Antibody mutations at a helical site on a RidA family protein

An arginine on one helix of the target, a RidA family protein, is the most distinctive residue of this site. The starting antibody Fv surrounds it with acidic, aromatic and aliphatic side chains. All structures and binding effects here are computed estimates, which only experiment could confirm.

Target: MNKQHSTGIAEHVGRYADAVEAPAGSRWLYTAGTPGMRADGTLPSDITGQTELAWSNIMTALDKAGMTAADIVKMTHYLVNPADLAACVAVRSRVLGELRPASMLMVVAALPRPDFLVEVEVVAARAAT

Starting antibody: VH: QVQLVQSGAEVKKPGASVKVSCKGSGYIIKDYFNHWVRQAPGQRLEWIGEINPFFRTRKYNQKFKGRVTLTVDISASTAYMELSSLRSEDTAVYYCARELMIGPHYYFDIWGQGTLVTVSS VL: DVVMTQSPLSLPVTPGEPASISCRSSQSLVNGEIVAQLNWYLQKPGQSPQLLIYGVSNRASGVPDRFSGSGSGTDFTLKISRVEAEDVGVYYCMQLNHSPHTFGQGTKVEIK

Computed backbone of the complex, before any changes:
């Protein structure tokens, strides 16, 4: 089982763990930076729709690896507009519920395409048993 | 246009199971959280659980742990709630609801009409 | 579980007069990045609940401007500036910040 560790900081900031430790011998999944893109290459125009699709695409990757969101140890969200932070976090909260991976969220100058409002990447680990 | 239509009233004996359907129209059911809520006579609303096929998530109120199963048939645009090992205290009106997200907010924007489940010997 | 406590539980009103309903959560619904997911529903007699207010203070589509919501943290209020006959029913606050999602006891508003 992945183990959460507290430094006392996350409880003042958001719903995530300060650190997550994977056990020795775990198998690992690393996603690419994942945009809110449909299979046909189109994107919703709004931050909520893009964040929802980004997470749906991540859930697909986890499922293909025989993992679930409970196996996520680290998540990173990249935004281009500070005004989008609250909506992005709302989607994250609904998808993860009570799950608390380690988290980074940052606003960057740009993403690889101008229509990307967000990208998400995760690292997941599952113990071999 | 957007509607949730539930299956009809049911009368069950203790120990039986019930499966309530909730057909959604006017939207793509797989893209939304579907919630189930019940209301026993004279009591407050009580959340049972949620399901979202888009995120592949299911979550249940621990009060119902092991007795409730939520599913969605995407091709039929229908959500289902199955409650097993029924007790007389499970007598209630059962509602389905769609969750909508706008900006940083989420809420139940559309509710089904309710399904009365009566559990009596 | 987060307990939502409404006050009053029964609210007889005269048409045209204001009404106010309080909702208190046993835990804060905000935390840094997290906004309050506090919603208000009206259940008219014989009907399913209908959304009035979402995210503390936002009126749902088609809800008259006599309804307003306010609050922060643990204390929330629904106000009706002038009660009309069609406003009778049971008002529920609900939180979606924490699992399980929970409702208040309900406030029955009725014409006296």
């Amino acid at each position: 089982m992945n183990k959460q560790h507290s430094t006392g900081i996350a409880e003042h900031v958001g719903r995530y763990a300060d650190a997550v430790e994977a056990p020795a011998g775990s198998r690992w999944l690393y996603t690419a930076g994942t945009p809110g893109m449909r299979a046909d290459g189109t994107l919703p125009s709004d931050i909520t729709g893009q964040t929802e699709l980004a997470w749906s695409n991540i859930m697909t990757a986890l499922d293909k690896a025989g993992m679930t969101a409970a196996d996520i140890v680290k998540m990173t969200h990249y935004l281009v507009n500070p005004a989008d932070l609250a909506a992005c976090v709302a989607v994250r909260s609904r998808v993860l519920g009570e799950l608390r991976p380690a988290s980074m969220l940052m606003v960057v100058a740009a993403l690889p395409r101008p229509d990307f409002l967000v990208e998400v990447e995760v690292v997941a680990a599952r113990a071999a048993t | 246009q957007v509607q949730l239509v539930q299956s009809g009233a049911e009368v069950k004996k203790p120990g039986a199971s019930v499966k309530v359907s909730c057909k959604g129209s006017g939207y793509i059911i797989k893209d939304y959280f579907n919630h189930w809520v019940r209301q026993a006579p004279g009591q407050r609303l009580e959340w049972i659980g949620e399901i979202n096929p888009f995120f592949r998530t299911r979550k249940y109120n621990q009060k119902f742990k092991g007795r409730v199963t939520l599913t969605v048939d995407i091709s039929a645009s229908t959500a289902y709630m199955e409650l097993s090992s029924l007790r007389s205290e499970d007598t209630a009106v059962y509602y389905c609801a769609r969750e909508l997200m706008i900006g940083p907010h989420y809420y139940f924007d559309i509710w089904g009409q309710g399904t009365l489940v009566t559990v009596s010997s | 579980d987060v307990v939502m406590t409404q006050s009053p539980l029964s609210l007889p009103v005269t048409p045209g007069e204001p009404a106010s309903i309080s909702c208190r959560s046993s835990q804060s619904l905000v935390n840094g990045e997290i906004v309050a997911q506090l919603n208000w529903y009206l259940q008219k007699p014989g009907q399913s609940p209908q959304l009035l207010i979402y995210g503390v203070s936002n009126r749902a589509s088609g809800v008259p401007d006599r309804f307003s919501g306010s609050g922060s943290g643990t204390d929330f209020t629904l106000k009706i500036s002038r009660v009309e006959a069609e406003d009778v029913g049971v008002y529920y606050c609900m939180q979606l910040n924490h699992s399980p999602h929970t409702f208040g006891q309900g406030t029955k508003v009725e014409i006296k």

Numbering is sequential along each chain. H: and L: mark the antibody's heavy and light chains, and target residues have no prefix.

That arginine, Arg94, forms salt bridges with H:Glu50 and H:Glu99, while H:Phe33, H:Met101 and H:Tyr106 lie against it. CDR-H2 covers the helix bearing Glu52 and Ser56, and the light chain reaches Val13, Arg15 and Val89. Each candidate is made from and compared with the template, the best design so far.

Candidate 1. With arginine in place of H:Met101, binding is likely to be poorer. The methionine, in CDR-H3, fits against Thr48, Val91 and Arg94. The arginine cannot be placed reliably, but a positive charge probably suits neither the nonpolar valine nor the like charge of Arg94.

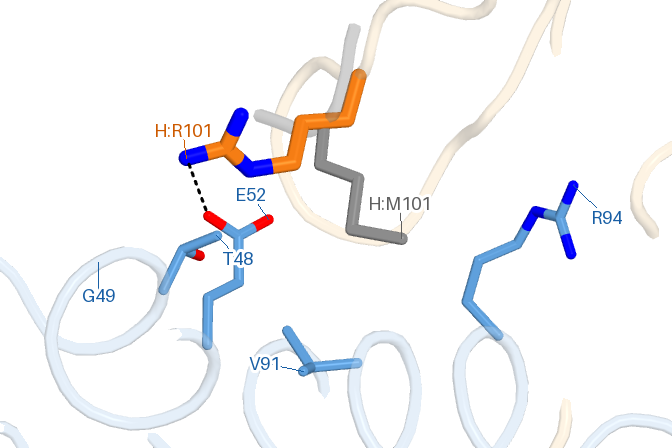
Arginine (orange) in place of H:Met101 (gray), with target residues in blue, including Thr48, Val91 and Arg94. Throughout, dashed lines are the polar contacts of just the one model drawn; some don't hold up in repeat predictions, and the text doesn't count them.

Candidate 2. For methionine in place of H:Tyr106, the predicted outcome is a loss of affinity. This CDR-H3 tyrosine rests on Ala90 and Arg94. A flexible chain may cover them less well than a flat ring, although the methionine's contacts are uncertain.

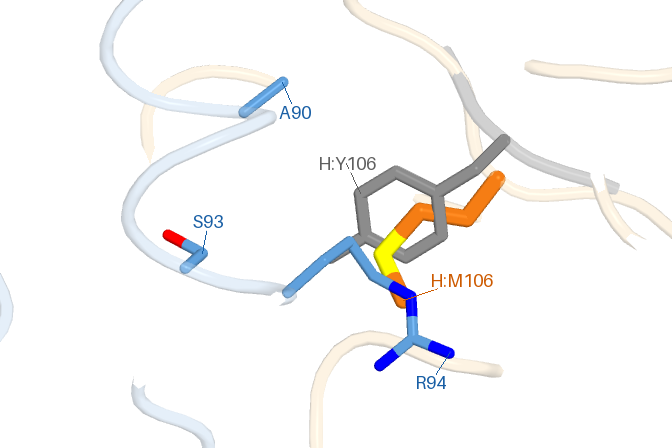
Methionine in place of H:Tyr106, overlaid on the template's pose beside Ala90, Ser93 and Arg94.

Candidate 3. Computed affinity with arginine in place of H:Gly103 turns out lower. The glycine, also in CDR-H3, only grazes Thr48, Ala87 and Ala90. No dependable structure emerges for the candidate, but there may be too little room for a long, charged side chain.

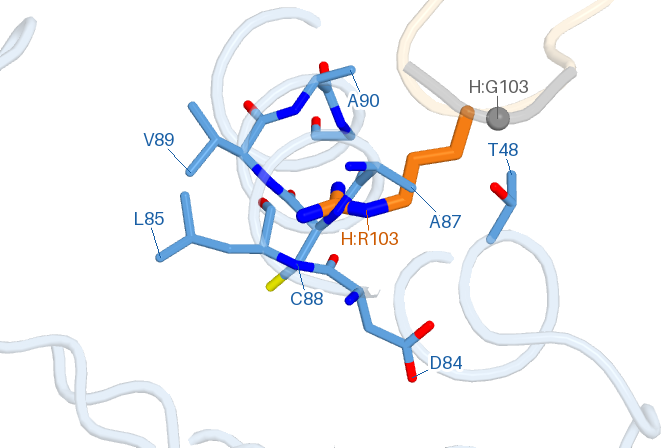
Arginine in place of H:Gly103, overlaid on the template's pose near Thr48, Ala87 and Ala90.

Candidate 4. Against the template, leucine in place of L:Glu33 likely wins on binding by a wide margin. The CDR-L1 glutamate touches Val13 and Val89, shares a backbone hydrogen bond with Val13 and forms a salt bridge with Arg92. Leucine instead nestles against Leu85 and Val89, and the hydrogen bond from L:Asn31 to the Glu11 backbone also goes. Covering this nonpolar patch seems worth more than the lost polar contacts, perhaps because a glutamate pays to shed water there. This candidate becomes the template.

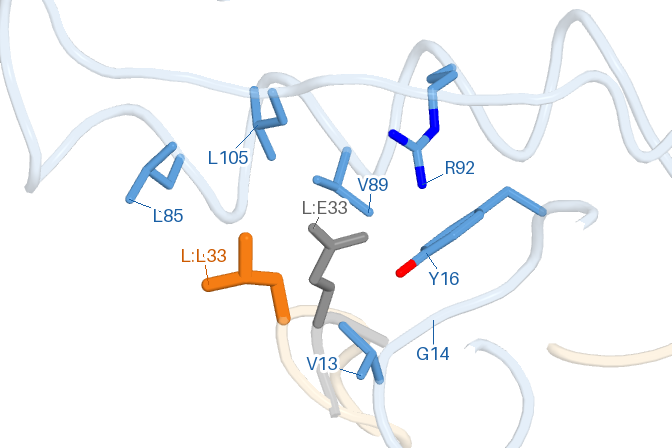
Leucine in place of L:Glu33, with Val13, Leu85, Val89 and Arg92.

Candidate 5. With valine in place of H:Met101 and threonine in place of L:Asn31, interaction is expected to be strongly disfavoured. In the template, the methionine spans Ala90, Val91 and Arg94, and the CDR-L1 asparagine meets Gly14. Neither replacement can be located with confidence. Valine may lack the reach, but either mutation could be responsible.

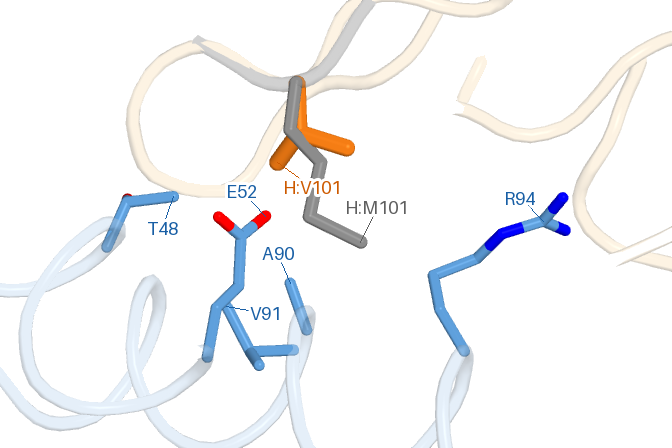
Valine in place of H:Met101, near Ala90, Val91 and Arg94.

Candidate 6. If lysine stands in place of H:Phe54 and phenylalanine in place of H:Met101, binding is likely to be much poorer. The original CDR-H2 ring lies across Glu52, Leu53 and Ser56. A charge beside Leu53, or a rigid ring where methionine adapts to Val91, could be costly, though the new arrangement is unresolved.

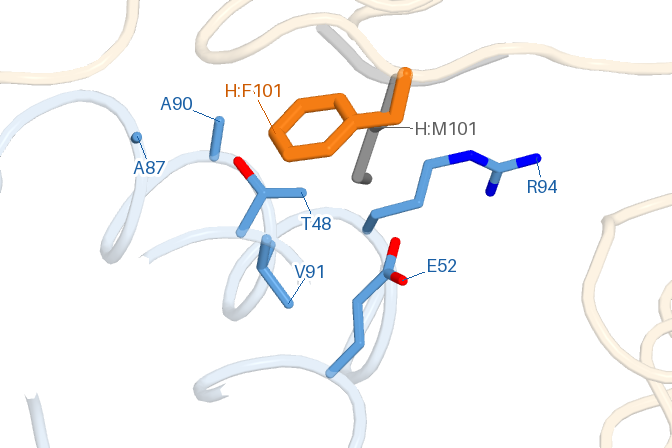
Phenylalanine in place of H:Met101, near Thr48, Ala90, Val91 and Arg94.

Candidate 7. For tyrosine in place of H:Phe54 and glycine in place of H:Tyr106, the prediction is a large loss of affinity. One mutation adds a hydroxyl to the ring facing Leu53, and the other removes the side chain covering Ala90 and Arg94. The removal looks more drastic, but the geometry is uncertain and the effects cannot be separated.

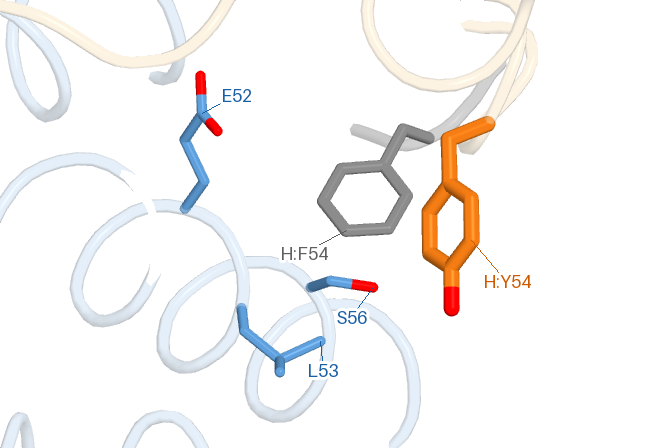
Tyrosine in place of H:Phe54, overlaid on the template's pose beside Glu52, Leu53 and Ser56.

Candidate 8. Modelled affinity with serine in place of H:Asn52 and phenylalanine in place of H:Tyr107 turns out higher. Neither position holds a lasting contact with the target, before or after. Elsewhere, the H:Gly103 backbone gains a hydrogen bond to Thr48, and H:Pro104 settles against Ala87. The benefit may be indirect, through the seating of CDR-H3, and cannot be assigned to one mutation. Both pass into the template.

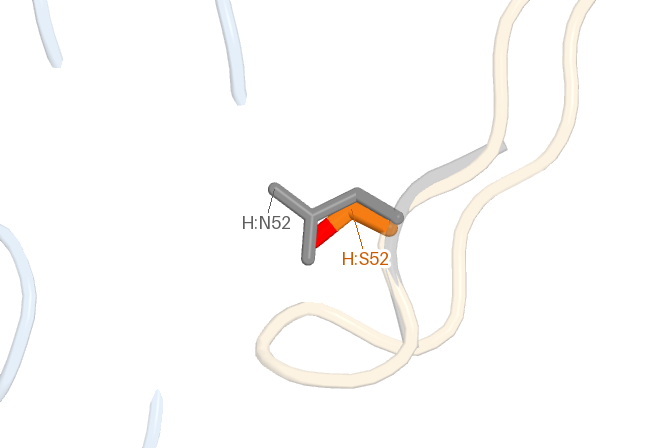
Serine in place of H:Asn52, with no target residue near enough to show.

Candidate 9. Against the template, glutamine in place of H:Phe33 with tryptophan in place of H:Met101 likely loses on binding. Glutamine, in CDR-H1, still touches Arg94. Tryptophan keeps methionine's partners, reaches Thr48 and hydrogen-bonds to Glu52. However, H:Tyr106 leaves Ala90, and H:Lys59, while gaining hydrogen bonds to the target backbone, brings its positive charge near Arg94. These shifts may outweigh the added contacts.

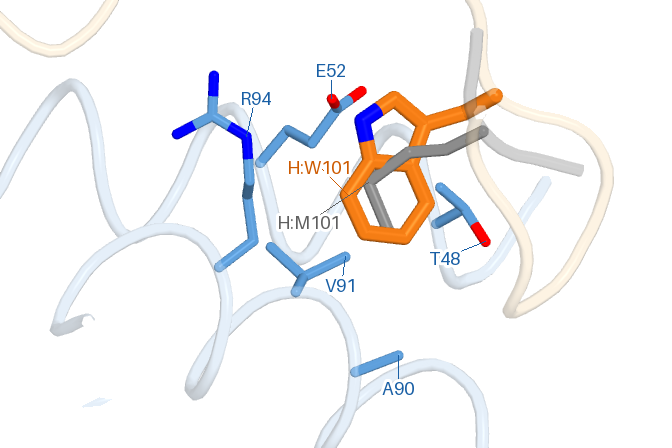
Tryptophan in place of H:Met101, with Thr48, Glu52, Val91 and Arg94.

Candidate 10. With glutamate in place of H:Phe33 and aspartate in place of H:Phe54, interaction is predicted to be heavily disfavoured. The rings that lie on Arg94 and around Leu53 both give way to acids, whose positions remain unclear. Repulsion is plausible, since Arg94 already has acidic partners and H:Asp54 would face Glu52.

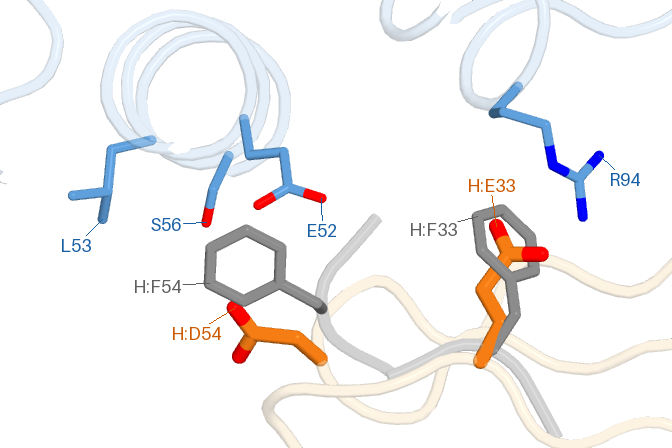
Glutamate in place of H:Phe33 and aspartate in place of H:Phe54, overlaid on the template's pose with Glu52, Leu53, Ser56 and Arg94.

Candidate 11. If aspartate is put in place of L:Asn97 and proline in place of L:Ser99, binding is likely to be poorer. Aspartate keeps the backbone hydrogen bond to Arg15 and adds a salt bridge to it. Proline presses on Glu98, which serine only brushes, and H:His35 gains a hydrogen bond to Arg94. These gains leave the result of the CDR-L3 mutations unexplained.

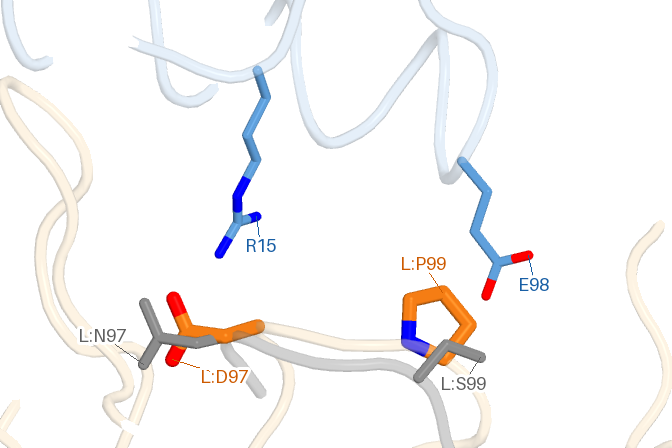
Aspartate in place of L:Asn97 and proline in place of L:Ser99, with Arg15 and Glu98.

Candidate 12. For asparagine in place of H:Phe54 and leucine in place of H:Met101, the predicted outcome is essentially unchanged affinity. Asparagine retains only Ser56, while leucine lies against Thr48, Val91 and Arg94. H:Arg56 trades its Thr60 hydrogen bond and Asp63 contact for packing against Met59. Leucine appears a fair substitute for methionine, and the ring is dispensable in this pairing, though one mutation might offset the other. The template stays.

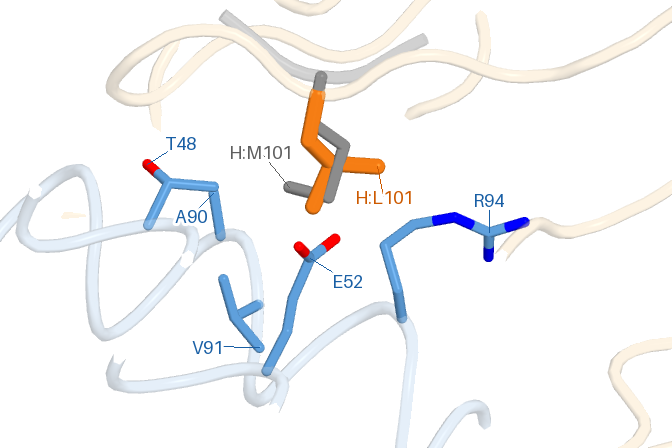
Leucine in place of H:Met101, with Thr48, Val91 and Arg94.

Candidate 13. Computed affinity with lysine in place of H:Gly103 and asparagine in place of H:Pro104 comes out lower. The backbone hydrogen bond to Thr48 survives, but asparagine merely skims Ala86 and Ala87, where proline sits closely, and H:Met101 loses Arg94. Looser CDR-H3 packing may be the cause, despite new contacts from H:His35 to Arg94 and L:Ile34 to Val89.

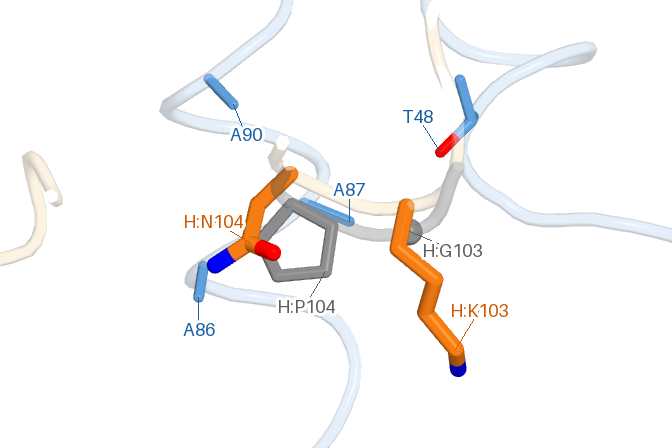
Lysine in place of H:Gly103 and asparagine in place of H:Pro104, with Thr48, Ala86, Ala87 and Ala90.

Candidate 14. Against the template, leucine in place of L:Gln37 likely loses a great deal of binding. This CDR-L1 glutamine hardly reaches Ala90, and leucine makes no persistent contact. Yet H:Met101 loses Ala90, H:Pro104 loses Ala87 and H:Lys59 approaches the like charge of Arg94, although L:Ile34 gains Val89. The glutamine may therefore support the loops that do the binding.

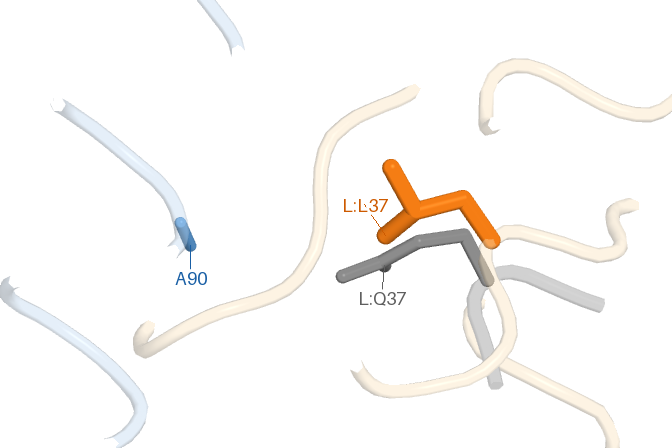
Leucine in place of L:Gln37, near Ala90.

Candidate 15. With methionine in place of H:Pro104, interaction is expected to be largely unaffected. Methionine covers Ala86 and Ala87 as proline does, suggesting that nonpolar contact matters more here than the ring. H:His35 gains a hydrogen bond to Arg94, while H:Arg56 loses its bond to Thr60 and H:Met101 slips off Arg94. The template is kept.

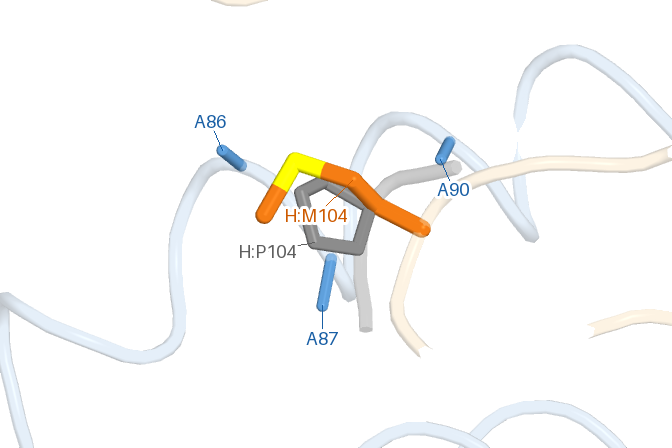
Methionine in place of H:Pro104, with Ala86, Ala87 and Ala90.

Candidate 16. If alanine is put in place of H:His35 and aspartate in place of H:Tyr106, binding is likely to be comparable. The CDR-H1 histidine's faint contact with Arg94 disappears. Aspartate replaces the tyrosine's packing with a salt bridge to Arg94, while H:Glu50 and H:Glu99 lose theirs. The arginine seems to exchange partners without net benefit, and neither mutation is retained.

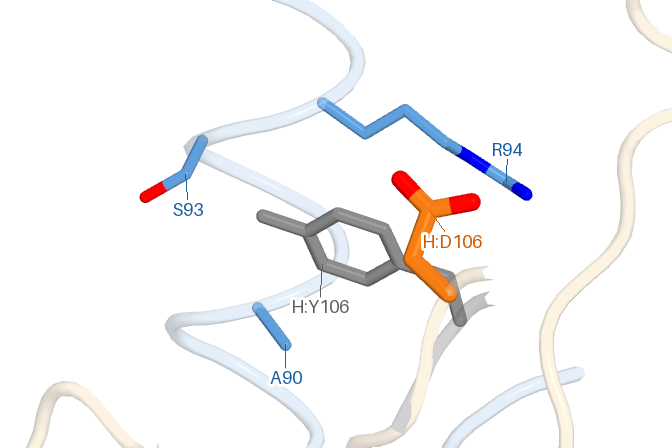
Aspartate in place of H:Tyr106, with Ala90, Ser93 and Arg94.

The best design overall is candidate 8, carrying L:Leu33, H:Ser52 and H:Phe107. It is predicted to bind far better than the start, with moderate confidence in its modelled interface.

Final antibody: VH: QVQLVQSGAEVKKPGASVKVSCKGSGYIIKDYFNHWVRQAPGQRLEWIGEISPFFRTRKYNQKFKGRVTLTVDISASTAYMELSSLRSEDTAVYYCARELMIGPHYFFDIWGQGTLVTVSS VL: DVVMTQSPLSLPVTPGEPASISCRSSQSLVNGLIVAQLNWYLQKPGQSPQLLIYGVSNRASGVPDRFSGSGSGTDFTLKISRVEAEDVGVYYCMQLNHSPHTFGQGTKVEIK

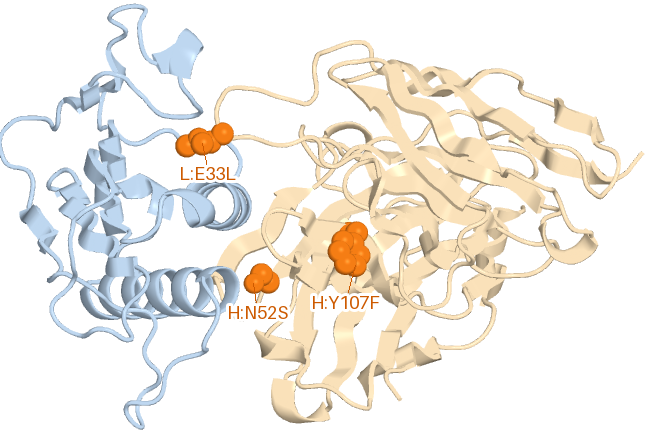
The final complex, with the target pale blue, the antibody pale orange and side chains that differ from the start as orange spheres.

The predictions favour a binder that meets Arg94 with both charge and packing: acids at H:50 and H:99, and rings at H:33 and H:106. Aspartate at H:106 is tolerated alongside H:Ala35, whereas methionine there fares worse. The clearest gain comes from leucine at L:33, against Leu85 and Val89. H:101 appears to need a flexible nonpolar side chain, methionine or perhaps leucine, while H:103 does best as glycine and H:104 accepts proline or methionine. H:Phe54 and H:Phe55 cover the helix around Glu52, although asparagine serves at H:54 when paired with H:Leu101.

Behind the contact surface, the predictions favour keeping L:Gln37 and pairing H:Ser52 with H:Phe107. They argue against positive charge at H:101 or H:103 and, from paired mutations only, against aromatic bulk at H:101 or charge at H:54. An added salt bridge or hydrogen bond is not enough reason to expect tighter binding to this target.